A helical minibinder against a DUF659 domain-containing protein

The starting design was a 66-residue minibinder that laid its first and third helices against a largely helical surface of a DUF659 domain-containing protein from Rhizophagus irregularis. All structures and changes in binding described here were computed, not measured.

Target sequence: MTPTREEYLYKLVDLSENSHTANYVAQVVGEIIEKLDQIKYQRLCIAHAVNLIACDIVKESFGDRLLRKVNTLGSFFKSSHQAGAKLTQLIKENNIRGGGIKLYCKTRWTTASDSVDSIIRLETVLEQIITNDSNLLNDKVKRVIQTRNFFSDLRILSFVLNPLRKAVLALESKSATLGDCFLSLI

Starting binder: DDSSLSIFIIIASAVTVVLAFVLSGGGSEEEREIALEEINKLKKKFPDHPRVQRILKRAEEILKLT

The two are predicted to dock like this:
């Protein structure tokens, strides 16, 4: 078990009992700072491992095929003025929060989570376009939207990617916050 | 197609267990040992799948650090 708040509180109580020696105070503060640095290093190692897992997940066959379809949709709606305008219109009419399709960038796996979620939010709108305005879509885009289990598969991928992103953010935030909080107390 | 989803779900389940340890600040030593044993069983199930092996090895490393 890594050091806890209780362990640091114990060291602060010990300082109050030995408050008369400057050398003792410096030693205890130094030990606390070194322990916090070890915890920070450990959390960054875990964050790195989580990032590598996420990269491998999006490259695995299931994730890779889905993300290629996601990019087909994103590229099309960004490049087609008519389809893009219709999408924007329907987003407003259906009061969909979060805006339109977000593109996936292969160099940052966290964009995959955002991109997948953007398309999940637009499921109803994309189905409306298929039903009412299919002439705005090319055959490739139609096949993607009409792929059996496309949206349910996106939800499976999102279910896995969202916790991974939250874990990385939490690990990186805690590493910075713990050290900063302790130093601000001195 | 169906096999790729099955592999993905197995990997996702293992990763989800590891993330529960990370986000909760760790579990009991007994819970960690059970999770490590299940990861080792999965590593043996997919001996010829390098990406799955890498993912499972990293999950194991995370459990040992938490």

The binder's first helix ran along a hydrophobic strip, with Phe8 set among the target's Ile57, Phe62, Ile156, Leu157 and Val160, and Val15, Leu19 and Val22 continuing toward the target's Leu171. The third helix followed the target from Gln42 to Glu60, pairing arginines with acidic residues at one end and offering aliphatic side chains at the other. Each mutant was built on and compared with the best design so far, called the reference.

For the binder carrying leucine 5 to alanine, association was predicted to be strongly disfavored relative to the reference. Leu5, early in the first helix, had rested against the target's Phe62, and the mutant could not be placed reliably. A methyl group was probably too short to cover that ring.

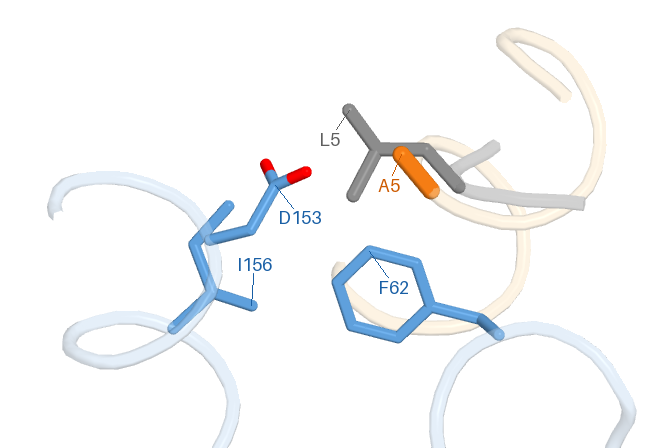
Leucine 5 to alanine near the target's Phe62, Asp153 and Ile156, with the old side chain gray, the new one orange and target residues blue. In every panel, a dashed line is a polar contact in that particular model; only those that persist from model to model count as bonds in the text.

Predicted affinity following arginine 58 to tyrosine turned out much higher. Both side chains lay against the target's Leu52 and Ile53 from the third helix, and the binder's Ser4 now also touched the target's Phe62. An aromatic ring plausibly covered the aliphatic patch better than a flexible, charged chain. This mutant became the reference.

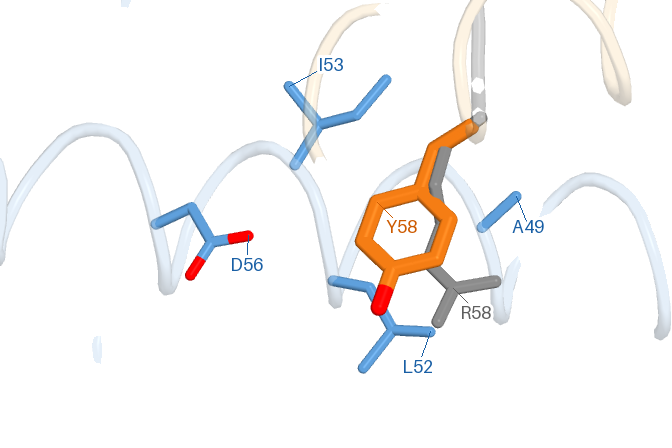
Arginine 58 to tyrosine beside the target's Ala49, Leu52, Ile53 and Asp56.

With isoleucine 55 to serine included, the binder was expected to fall far short of the reference. Ile55 had packed from the third helix against the target's Ile53 and Asp56, whereas the mutant had no dependable binding mode. A small hydroxyl side chain presumably left that space poorly filled.

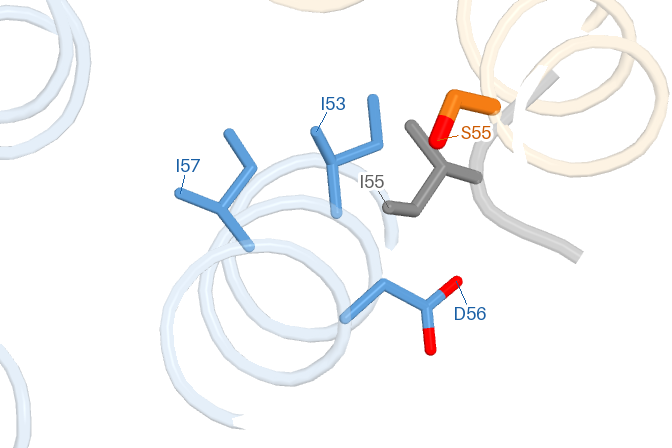
Isoleucine 55 to serine with the target's Ile53, Asp56 and Ile57.

By the prediction, proline 47 to lysine probably did not alter affinity. Neither residue made lasting contact with the target from this loop. Elsewhere, the binder's Leu5 lost touch with the target's Ile156, and Val15 with Leu164, at no evident cost. The substitution was not retained.

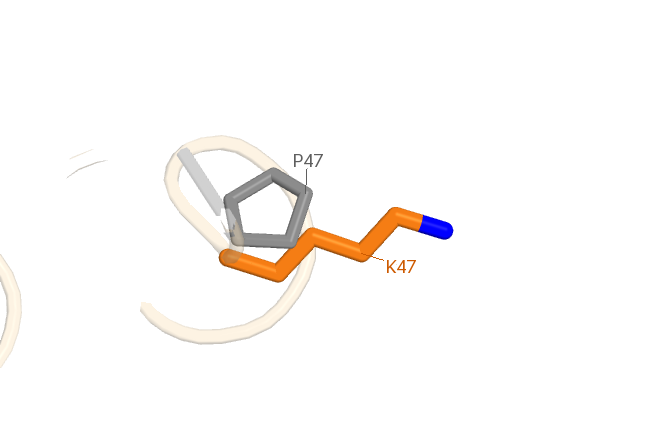
Proline 47 to lysine, with no target residue near enough to draw.

For serine 4 to methionine together with leucine 23 to alanine, computed binding was sharply down. At opposite ends of the first helix, Ser4 had touched the target's Phe62 and hydrogen-bonded to Arg65, while Leu23 had leaned on Ala167. No credible complex emerged. Either the loss of the hydroxyl or the shortening of the leucine could have been responsible.

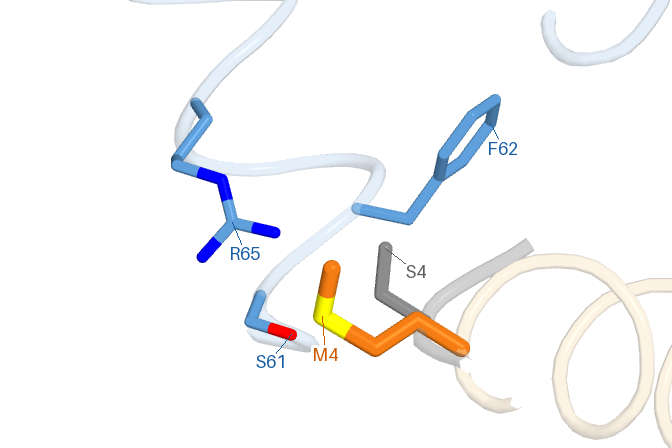
Serine 4 to methionine near the target's Ser61, Phe62 and Arg65.

In the mutant bearing arginine 54 to methionine, modelled association was heavily disfavored. Arg54, on the third helix, had formed a salt bridge with the target's Asp56, and the mutant's position on the target was uncertain. Methionine is long and flexible but neutral, which suggested that the charge mattered.

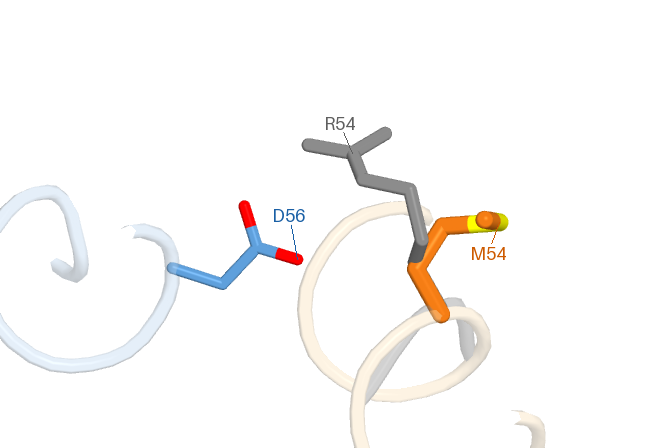
Arginine 54 to methionine opposite the target's Asp56.

After leucine 5 to glutamine and isoleucine 62 to lysine, predicted affinity came out much lower. The binder's Leu5 had contacted the target's Phe62 and Ile156, and its Ile62, on the third helix, had nestled among Ile46, Ala49 and Val50. The mutant found no convincing placement. Burying a lysine in that nonpolar patch would likely be costly, but its effect could not be separated from the glutamine's.

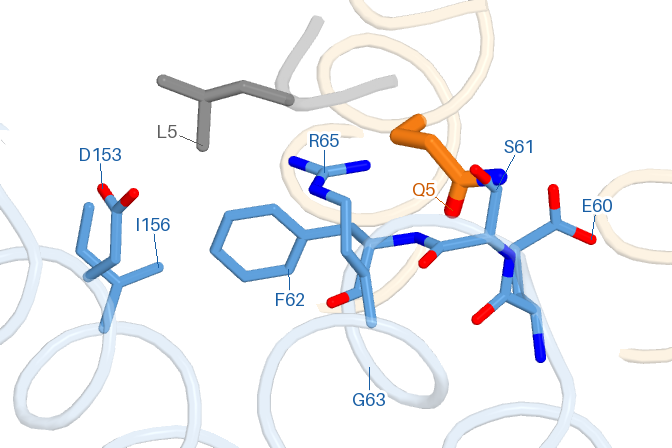
Leucine 5 to glutamine, laid onto the earlier design's pose, with target residues including Phe62, Arg65, Asp153 and Ile156.

Carrying isoleucine 9 to lysine, the binder was predicted to outbind the reference. Position 9, in the first helix, had no persistent target contact before or after, although the nearby Ile11 came to rest on the target's Ile57. Lysine may have suited a position outside the interface, but the contacts gave no direct explanation. The substitution was carried forward.

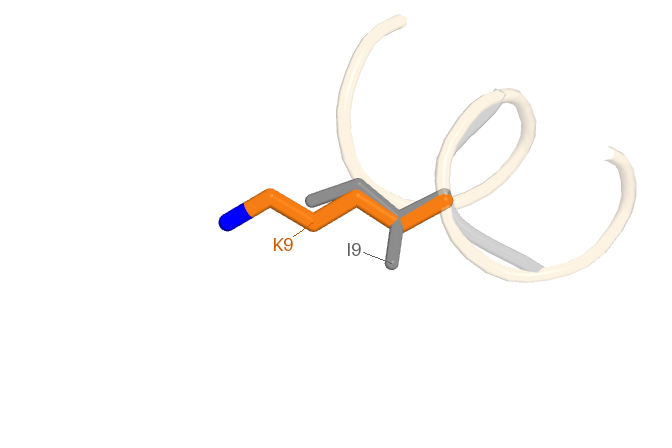
Isoleucine 9 to lysine, with no target residue within drawing range.

According to the model, alanine 59 to threonine probably lowered affinity. Both residues only grazed the target's Ile53 from the third helix. The binder's Ala12 gained contact with the target's Val160, but Ile11 lost Ile57, Val22 lost Leu171 and Ile62 lost Val50. The branched side chain may have disturbed how the helices sat together, and alanine was kept.

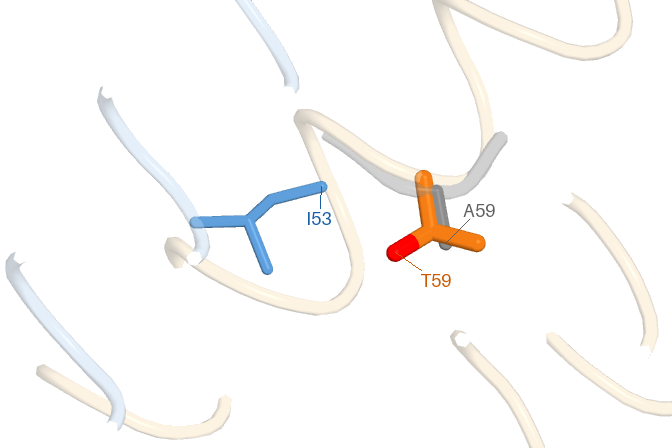
Alanine 59 to threonine next to the target's Ile53.

The prediction for leucine 65 to asparagine was that binding was far down. At the end of the third helix, Leu65 had packed against the target's Cys45 and Ile46 and made a backbone hydrogen bond with Gln42. Asn65 merely brushed Ile46. The shorter, polar side chain apparently could not hold the helix end in place, so the backbone bond went too.

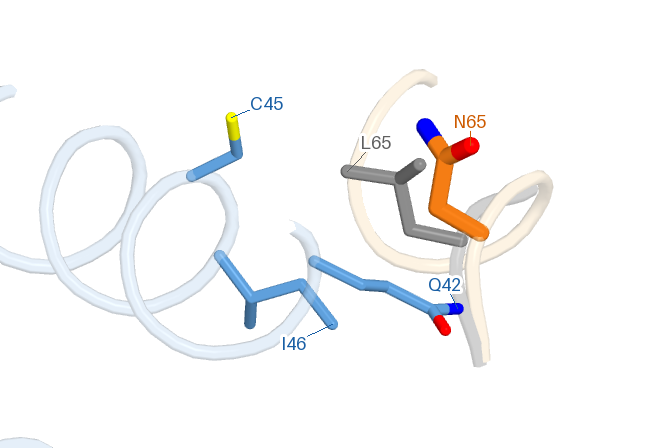
Leucine 65 to asparagine with the target's Gln42, Cys45 and Ile46.

For the binder combining leucine 5 to arginine with threonine 16 to leucine, computed association was favored over the reference. Arg5 preserved the packing on the target's Phe62 and Ile156 and added a salt bridge to Asp153, its long stem seemingly standing in for leucine. Midway along the first helix, Thr16 had scarcely reached the target's Phe159, whereas Leu16 packed on both Phe159 and Pro163. The binder's Leu19 gained contact with the target's Val50, while Ile11 lost Ile57, Ile55 lost Ile53 and Leu65 lost Cys45. Both substitutions entered the reference, their separate contributions unknown.

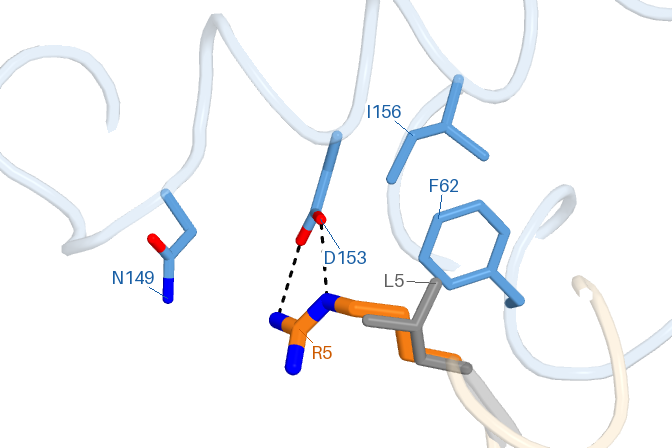
Leucine 5 to arginine among the target's Phe62, Asn149, Asp153 and Ile156.

Modelled affinity following leucine 23 to methionine was essentially unchanged. Methionine lay on the target's Ala167 as leucine had, suggesting that either hydrophobic chain could serve. New contacts of the binder's Ala12 with the target's Val160, and of Leu65 with Cys45, brought no clear benefit. Leucine stayed.

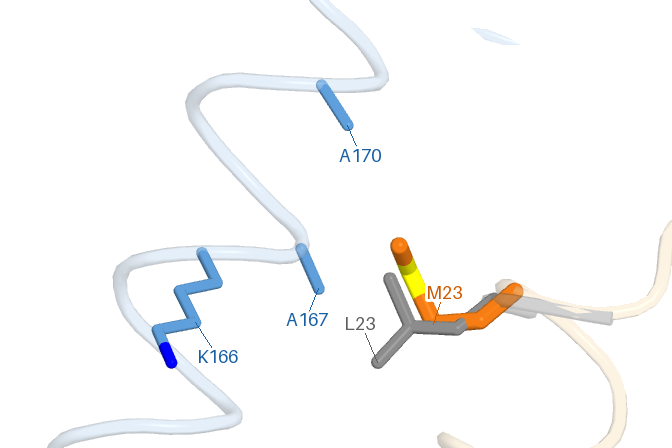
Leucine 23 to methionine near the target's Lys166, Ala167 and Ala170.

With alanine 59 to lysine in place, the binder was expected to underperform the reference badly. Ala59 had lain just at the edge of the target's Ile53, and the mutant could not be positioned with confidence. Taken with the threonine result, this pointed to a site with little room for a larger, more polar residue.

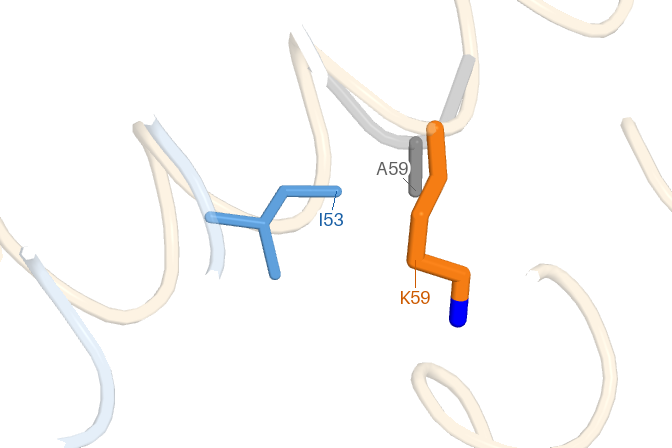
Alanine 59 to lysine, laid onto the earlier design's pose, beside the target's Ile53.

Arginine 54 to phenylalanine, the model indicated, probably lowered affinity a great deal. The salt bridge to the target's Asp56 gave way to a glancing contact and the binder shifted, its Ala12 meeting the target's Val160 and its Val15 leaving Leu164. As with methionine, nonpolar bulk seemed unable to replace the charge.

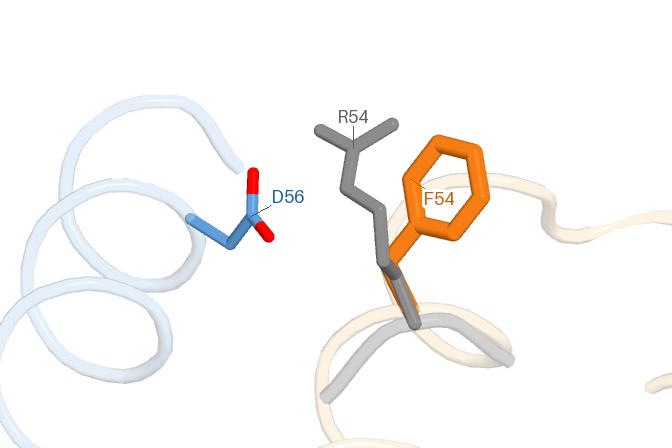
Arginine 54 to phenylalanine opposite the target's Asp56.

For alanine 12 to serine, predicted binding was flat. In the first helix, Ser12 packed on the target's Val160, which alanine had only skimmed, while the binder's Val15 lost contact with Leu164. Either small residue appeared to fit, and alanine remained.

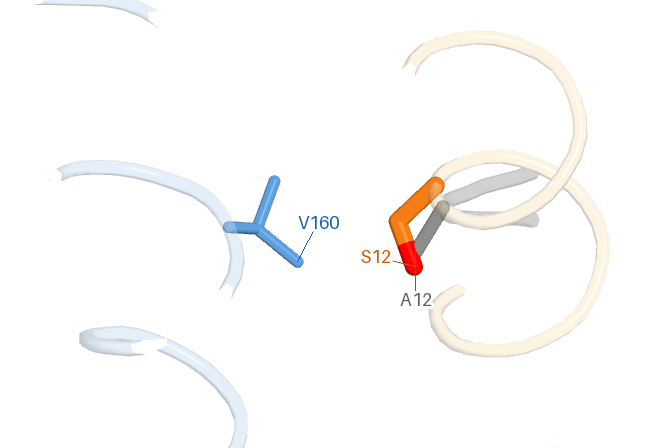
Alanine 12 to serine beside the target's Val160.

The best design overall carried leucine 5 to arginine, isoleucine 9 to lysine, threonine 16 to leucine and arginine 58 to tyrosine. It was predicted to bind far better than the starting design, through a confidently modelled interface.

Final binder: DDSSRSIFKIIASAVLVVLAFVLSGGGSEEEREIALEEINKLKKKFPDHPRVQRILKYAEEILKLT

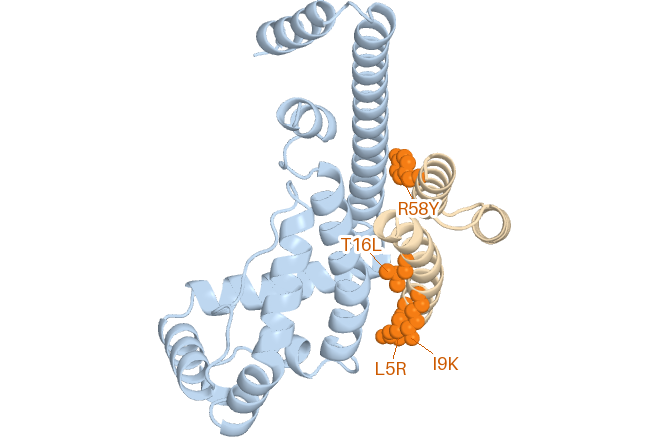
The whole final complex, with the target pale blue, the binder pale orange and side chains that differ from the start as orange spheres.

Against this target, the predictions favored two largely hydrophobic helix faces with positive charges placed opposite aspartates. On the binder's first helix, Phe8, Val15, Leu19 and Val22 lined the nonpolar strip, though none was varied. Position 5 appeared to need enough length to cover the target's Phe62, and arginine there, also reaching Asp153, was favored jointly with Leu16 over the target's Phe159 and Pro163. Lysine was preferred to isoleucine at position 9, outside the interface.

On the third helix, the predictions favored Tyr58 over the target's Leu52 and Ile53, Arg54 against Asp56, and bulky aliphatic residues at positions 55 and 65. The binder's Arg51 also paired with Asp56, and its Ile62 filled the patch at Ile46, Ala49 and Val50, although neither was tested alone. Conservative changes at positions 12 and 23, and lysine at loop position 47, were tolerated. The changes to avoid were removing the charge at 54, putting small polar residues at 55 or 65, trimming position 5 to alanine and enlarging Ala59.